Researcher: The target is muconolactone delta-isomerase: MLFHVKMIVKLPVDMDPGKAFKLKADEKELAQGLMREGKWRRLWRIAGQYANYSVFDVASVQELHDTLMQLPLFPYMEIEVNPLCRHPSSIREDDSWSNLKKAGVRRPINPRHHNYKTRPEP

The starting nanobody, numbered sequentially along its chain, is: EVQLVESGGGVVQPGGSLRLSCAASGFTFSRFIMSWVRQAPGKGPEWVSRIFFSGKQKYYADSVKGRFTISRDNSKNTLYLQMNSLRPEDTALYYCARWFGPAGEFDSSSQGTLVTVSS

This is the structural model for those sequences.
């Protein structure tokens, strides 16, 4: 299932800068890991805000919740969720969730995902 | 109720091996990033390893790279840590955790499993 998710991050103004830096670094690592797993398909900065528009590809609302609550910044987020379905006017194959492989339609595969094990780790 | 139960610790000589297990219940195990954390005597907690949902993405602290292997079996709700070439500095209480913020994922219900590496 596809979900449009808006995440607005509101860190306390008096948060220790070292803690904020570590939370942001951990968030980036987990977000990129979720992208490599195919669960976080799109991520855009909302210009001028500490916020994003995202598209998640997960099996259920419960899986979406379980995924979002694992984000280090989750306690500091205001989150809006809109479930999506395919629009009948769409011509893009990637407007559908990963289950299209079962119907004989394939998602584009990024070969660079196969290099995870050569990537430096924390 | 979330439960994480560690086992497989013991006393081994330097250069030895141990396999730790973590049995999970009370949540959908396959939906969570899992970690091993250790606490040596007189020290704070140290992250050891992390594994993503499918088990394909694995991450290690520099101190254990090449010696330790994390794995998971989602059908058995079990997390593993294979520890090879053990050193005295690996002596610690080892526990598993769900990777999510400090508030609940390291909850006091877990006792951990003790690993002692000594001659």
């Amino acid at each position: 299932m596809l979900f449009h998710v808006k995440m607005i991050v509101k860190l306390p103004v008096d948060m220790d800068p070292g803690k904020a830096f570590k939370l942001k670094a951990d968030e980036k690592e987990l977000a990129q890991g979720l992208m490599r797993e195919g669960k976080w398909r799109r991520l855009w900065r909302i210009a001028g805000q500490y916020a994003n528009y995202s598209v998640f590809d997960v099996a259920s609302v419960q899986e979406l919740h379980d995924t979002l609550m694992q984000l280090p910044l989750f306690p500091y987020m205001e989150i809006e969720v809109n479930p999506l379905c395919r629009h009948p006017s769409s011509i893009r194959e990637d407007d559908s969730w990963s289950n299209l492989k079962k119907a004989g339609v394939r998602r584009p595969i990024n070969p660079r995902h196969h290099n995870y094990k050569t990537r430096p780790e924390p | 109720e979330v439960q994480l139960v560690e086992s497989g610790g013991g006393v081994v000589q330097p250069g030895g091996s141990l396999r730790l297990s973590c049995a999970a219940s009370g949540f959908t195990f396959s939906r969570f990033i899992m970690s091993w954390v250790r606490q040596a005597p007189g020290k704070g907690p140290e992250w050891v390893s992390r594994i993503f949902f499918s088990g394909k993405q694995k991450y290690y602290a520099d101190s254990v790279k090449g010696r330790f292997t994390i794995s998971r079996d989602n059908s058995k709700n079990t997390l593993y840590l294979q520890m090879n070439s053990l050193r005295p500095e690996d002596t610690a209480l080892y526990y598993c955790a769900r990777w999510f913020g400090p508030a609940g994922e390291f909850d006091s219900s877990s006792q951990g499993t003790l690993v002692t590496v000594s001659s």

Modeller: All structures and outcomes here come from computed predictions, not from measurements.

Researcher: What happens with isoleucine in place of Phe53, in the binder's CDR2 loop?

Modeller: The predicted effect is negative, so phenylalanine stays. Its ring rests against the target's Leu34, Glu37 and Lys39, where a helix gives way to a loop. With isoleucine, the binder cannot be placed reliably. A branched aliphatic side chain may fit this spot less well than a flat ring.

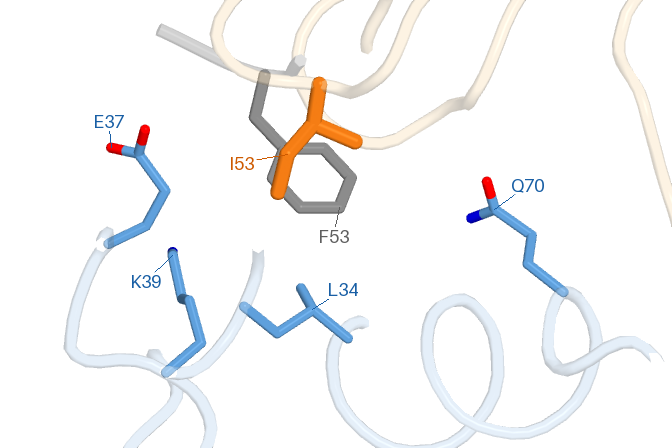
Isoleucine (orange) in place of Phe53 (gray), with target residues Leu34, Glu37, Lys39 and Gln70 in blue. Dashes in these pictures mark polar contacts in a single prediction; a bond that most other predictions lack is treated as absent in the text.

Researcher: And tryptophan in place of Arg31, in CDR1?

Modeller: The predicted effect is neutral, and the parent sequence stands. Arginine lies against the target's Glu63 and forms a salt bridge with Asp66. Tryptophan, in a shifted pose, contacts Gln62 and Glu63 and keeps the backbone hydrogen bond to Gln70. The new packing may offset the lost salt bridge.

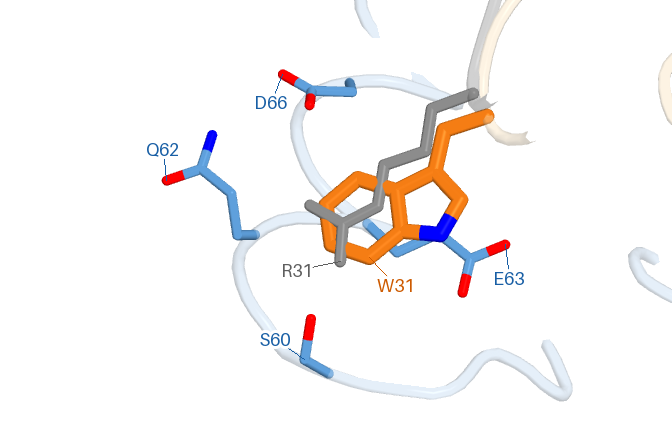
Tryptophan in place of Arg31, with target residues Gln62, Glu63 and Asp66.

Researcher: What about tyrosine in place of Phe52, in CDR2?

Modeller: That has a strongly negative predicted effect. Phenylalanine lies along a target helix, over Leu30, Gly33 and Glu37, whereas the tyrosine design has no dependable pose. Glycine lets a ring come close to the helix, so there may be no room for an added hydroxyl.

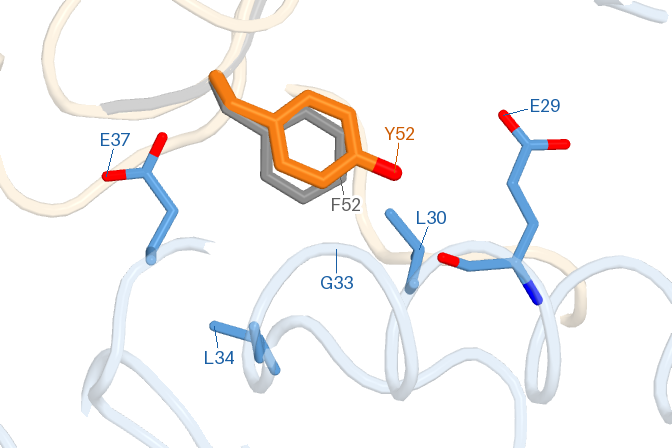
Tyrosine in place of Phe52, overlaid on the parent's pose, with target residues Leu30, Gly33 and Glu37.

Researcher: How does threonine in place of Phe32, in CDR1, fare?

Modeller: The predicted effect is strongly negative. Phenylalanine presses against the target's Asp66 and Gln70, one helical turn apart, and with threonine the binder's placement becomes uncertain. Threonine is probably too small to cover that surface.

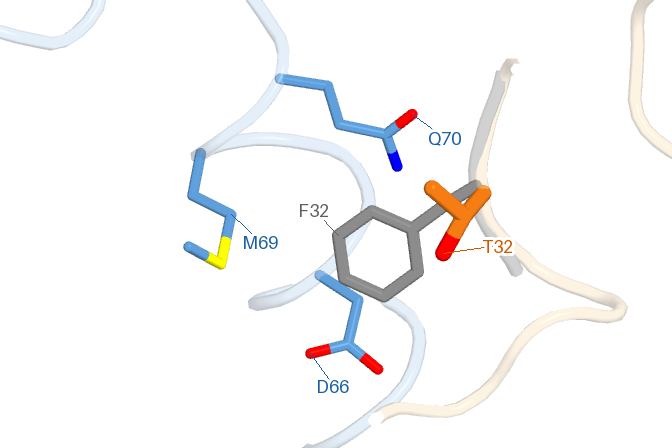
Threonine in place of Phe32, overlaid on the parent's pose, with target residues Asp66, Met69 and Gln70.

Researcher: What does aspartate in place of the binder's Phe53 do?

Modeller: It is about neutral in the prediction and is not kept. The pose shifts and the contacts with the target's Leu34 and Glu37 go, but aspartate stays against Lys39 and forms a salt bridge with it. Charge pairing seems to compensate for the lost ring.

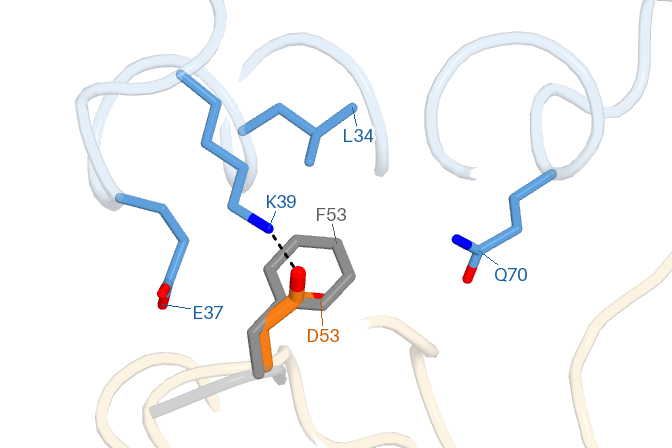
Aspartate in place of Phe53, with target residues Leu34, Glu37 and Lys39.

Researcher: And asparagine in place of the binder's Arg31?

Modeller: The predicted effect is positive, and this design becomes the parent sequence. As the pose adjusts, the salt bridge to the target's Asp66 gives way to packing and a hydrogen bond with that residue. The Glu63 contact and the backbone bond to Gln70 persist. A short amide may fit this helix more snugly than a long, flexible arginine.

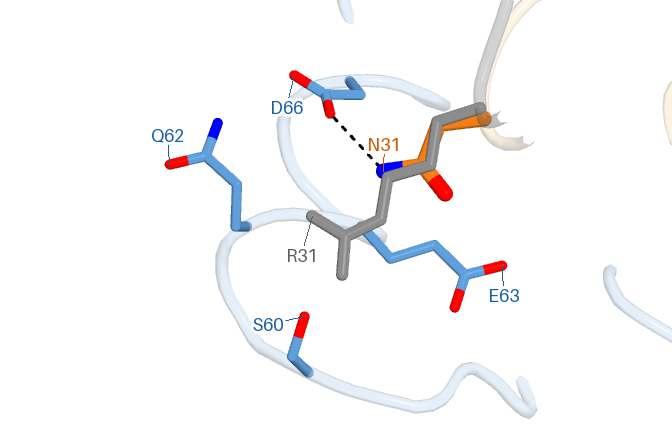
Asparagine in place of Arg31, with target residues Gln62, Glu63 and Asp66.

Researcher: What about leucine in place of Tyr59, on the strand leaving the CDR2 loop?

Modeller: The prediction is essentially unchanged, so tyrosine stays. It only grazes the target's Glu29 and Arg36, while leucine settles against Glu29. A hydrocarbon presumably gains little beside a carboxylate.

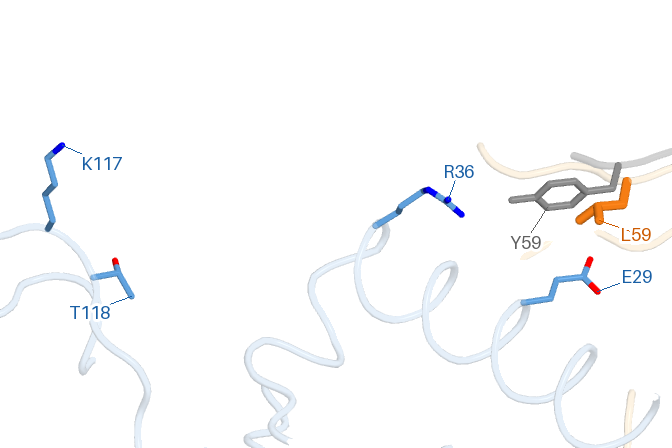
Leucine in place of Tyr59, with target residues Glu29 and Arg36.

Researcher: How does the binder do with isoleucine in place of Asn31?

Modeller: A strongly negative effect is predicted. Asparagine contacts the target's Glu63 and hydrogen bonds to Asp66, whereas isoleucine yields no trustworthy pose. Its side chain cannot make that bond, and its branching close to the backbone may also fit poorly.

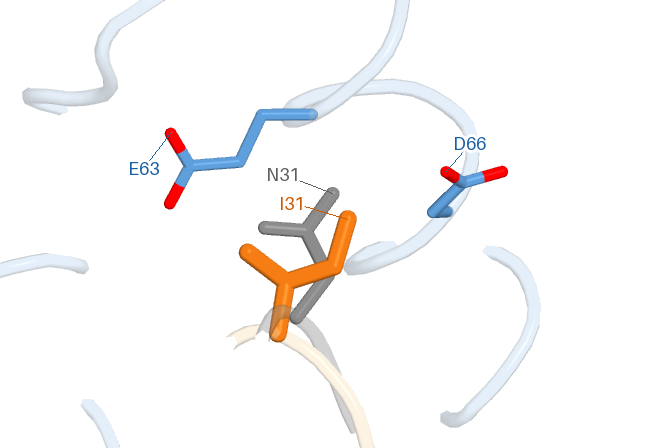
Isoleucine in place of Asn31, with target residues Glu63 and Asp66.

Researcher: And with tyrosine in place of Phe53?

Modeller: The predicted effect is negative. Tyrosine meets the target's Leu34, Glu37 and Lys39 just as phenylalanine does, but the binder's neighbouring Ser54 loses its backbone hydrogen bond to Glu37. The cost may therefore lie next door to the mutation.

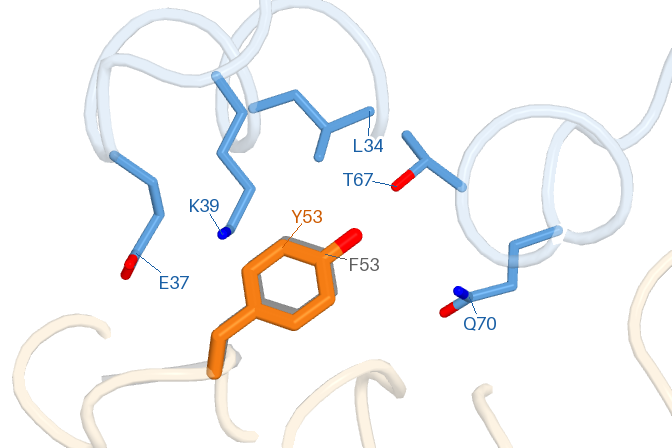
Tyrosine in place of Phe53, with target residues Leu34, Glu37 and Lys39.

Researcher: What comes of asparagine in place of that same Phe53?

Modeller: This mutation is negative in the prediction. The binder adopts a different pose, in which asparagine touches the target's Leu30 and hydrogen bonds to its backbone. That apparently does not make up for the ring's contacts with Leu34, Glu37 and Lys39.

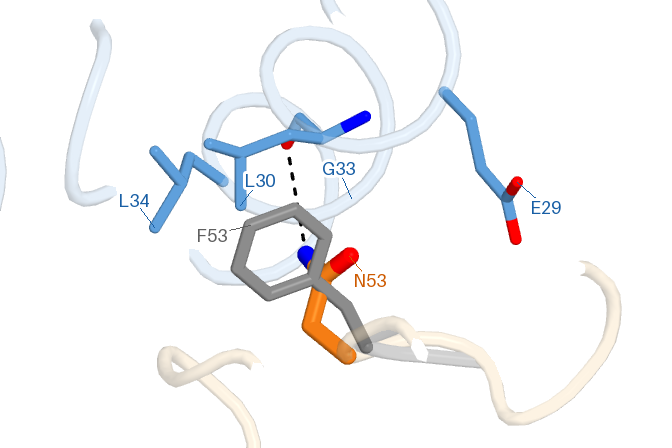
Asparagine in place of Phe53, with the parent overlaid on the new pose beside target residues Leu30, Gly33 and Leu34.

Researcher: What about lysine in place of the binder's Asn31?

Modeller: The predicted effect is large and negative. Asparagine's fit against the target's Glu63 and Asp66 is replaced by no reliable arrangement, although both acids could attract lysine. Since arginine also trails asparagine, shape and hydrogen-bond geometry seem to matter more here than charge.

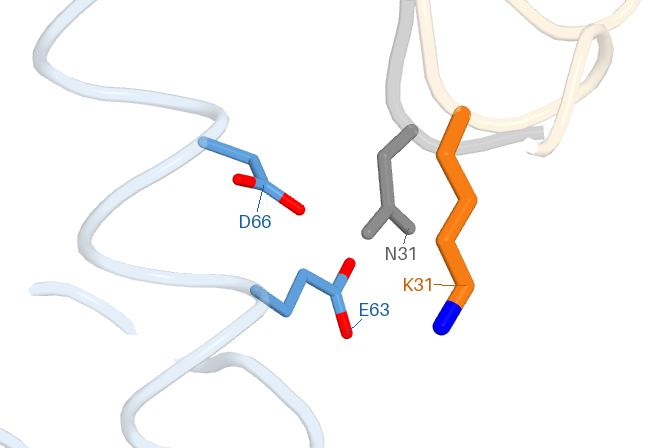
Lysine in place of Asn31, with target residues Glu63 and Asp66.

Researcher: And leucine in place of Phe106, in CDR3?

Modeller: The predicted effect is neutral, leaving the parent sequence as it is. Neither side chain makes lasting contact with the target, which may be why the exchange matters little.

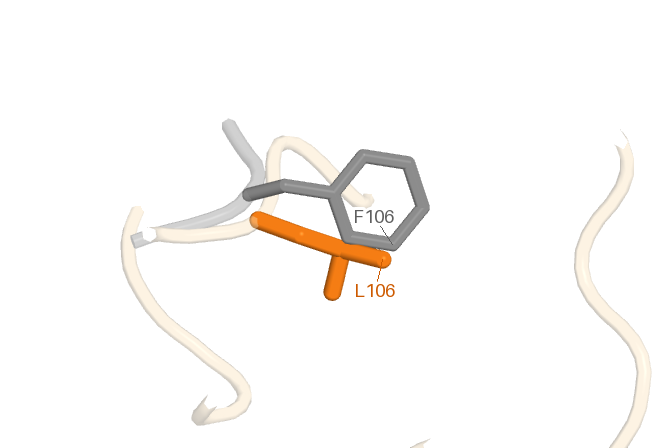
Leucine in place of Phe106, with no target residue near enough to show.

Researcher: What does lysine in place of the binder's Tyr59 do?

Modeller: It has a positive predicted effect and joins Asn31 in the parent sequence. Where tyrosine only brushes the target's Glu29 and Arg36, lysine lies against Glu29 and forms a salt bridge with it. Leucine reaches the same residue without benefit, so the charge is the likely source of the gain.

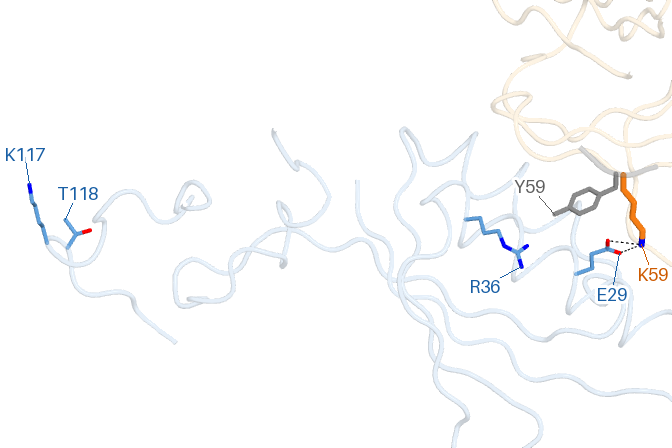
Lysine in place of Tyr59, with target residues Glu29 and Arg36.

Researcher: How about histidine in place of the binder's Phe53?

Modeller: The predicted effect is positive, and His53 is carried forward. The pose shifts, and of phenylalanine's target partners, Leu34, Glu37 and Lys39, histidine retains only Lys39. The binder's Asn31 also loses its backbone bond to target Gln70, and the binder's Pro102 leaves target Pro75. A smaller, polar ring may suit the lysine's surroundings, but the contacts do not explain the gain.

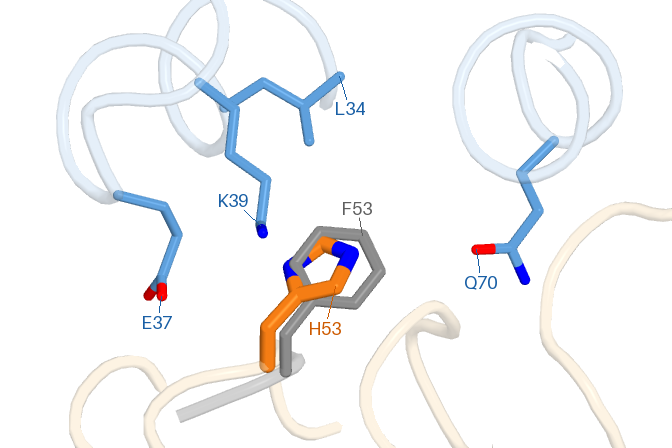
Histidine in place of Phe53, with target residues Leu34, Glu37 and Lys39.

Researcher: And serine in place of Gly104, in CDR3?

Modeller: The prediction is strongly negative. Neither residue holds a contact with the target, yet the pose moves and the binder's Trp99 comes against target Leu30. That does not account for the loss. Glycine may allow a loop shape that serine disfavors.

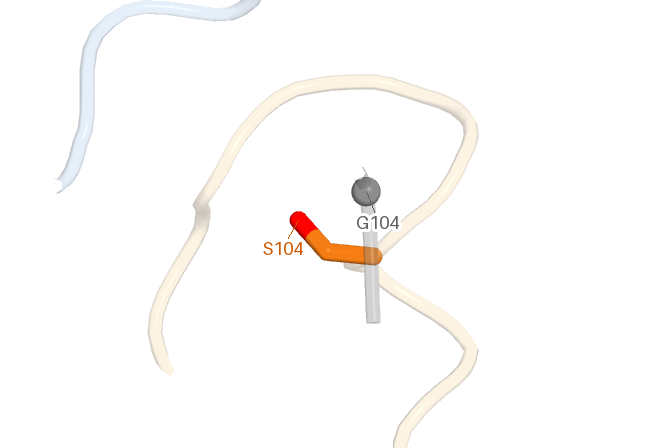
Serine in place of Gly104, with no target residue near enough to show.

Researcher: What happens with threonine in place of Phe100, also in CDR3?

Modeller: A large negative effect is predicted. Phenylalanine only skims the target's Met69 and Gln70, and threonine has no persistent contact. The pose shifts, restoring the backbone bond from the binder's Asn31 to Gln70. Such light contacts hardly explain the drop, so the ring may help to shape CDR3.

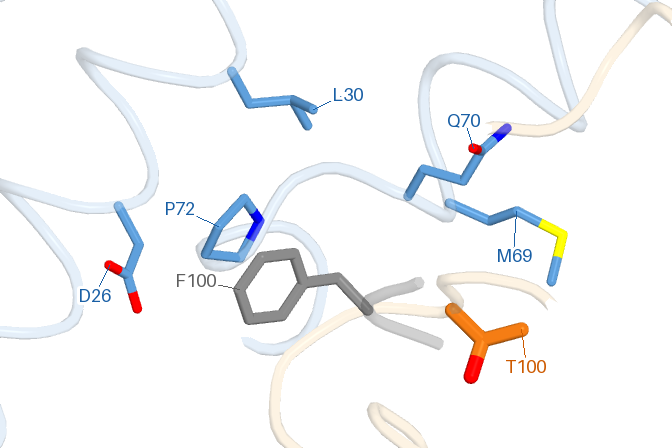
Threonine in place of Phe100, with target residues Met69, Gln70 and Pro72.

Researcher: And serine in place of that Phe100?

Modeller: Its predicted effect is strongly negative too. Of the ring's faint contacts, serine keeps only the one with target Met69. In the shifted pose, target Gln70 regains its bond with the binder's Asn31, and the binder's Trp99 packs against Gln70 and hydrogen bonds to its backbone. These additions apparently cannot replace the ring's bulk.

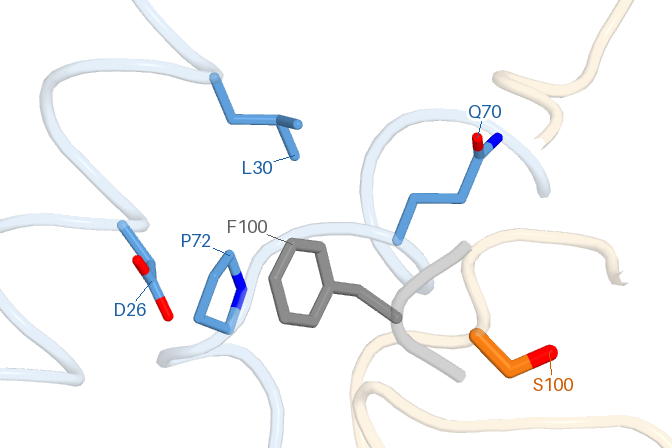
Serine in place of Phe100, with target residues Leu30, Gln70 and Pro72.

Researcher: Which design comes out best overall?

Modeller: The one with asparagine in place of Arg31, histidine in place of Phe53 and lysine in place of Tyr59. Relative to the start, the predicted effect is strongly positive, and the interface is modelled with confidence. Its sequence is: EVQLVESGGGVVQPGGSLRLSCAASGFTFSNFIMSWVRQAPGKGPEWVSRIFHSGKQKKYADSVKGRFTISRDNSKNTLYLQMNSLRPEDTALYYCARWFGPAGEFDSSSQGTLVTVSS

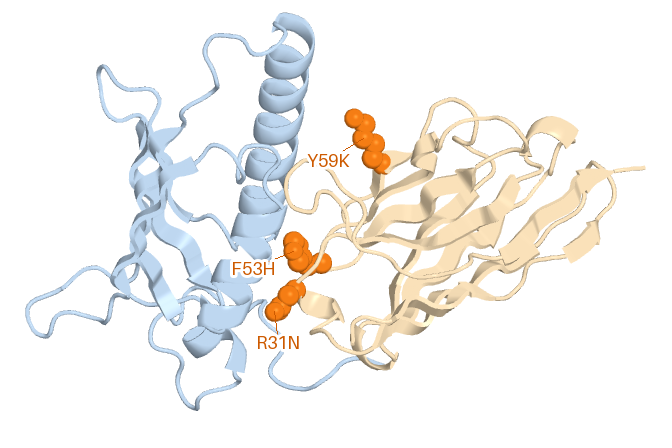
The final complex, with the target pale blue, the binder pale orange and the side chains that differ from the start as orange spheres.

Researcher: What does this target want from a binder?

Modeller: The predictions favor close packing on two helical stretches, supported by well-placed polar groups. On the first, the binder's Phe52 covers target Leu30, Gly33 and Glu37, and its Arg50 and Lys59 offer positive charges to target Glu29. On the second, the binder's Phe32 spans target Asp66 and Gln70, while the short amide of its Asn31 bonds to Asp66. Beside target Lys39, histidine is favored at binder position 53 and aspartate is tolerated. The binder's Ser54 and Gln57 also hydrogen bond to target Glu37, and the backbones of its Ile33 and Trp99 to target Gln70, though no mutation tests these or Arg50.

In the binder, the predictions disfavor tyrosine at 52, threonine at 32, isoleucine or lysine at 31, and isoleucine, tyrosine or asparagine at 53. They also favor keeping Phe100 and Gly104 over small polar replacements, even though these CDR3 residues make little or no contact with the target.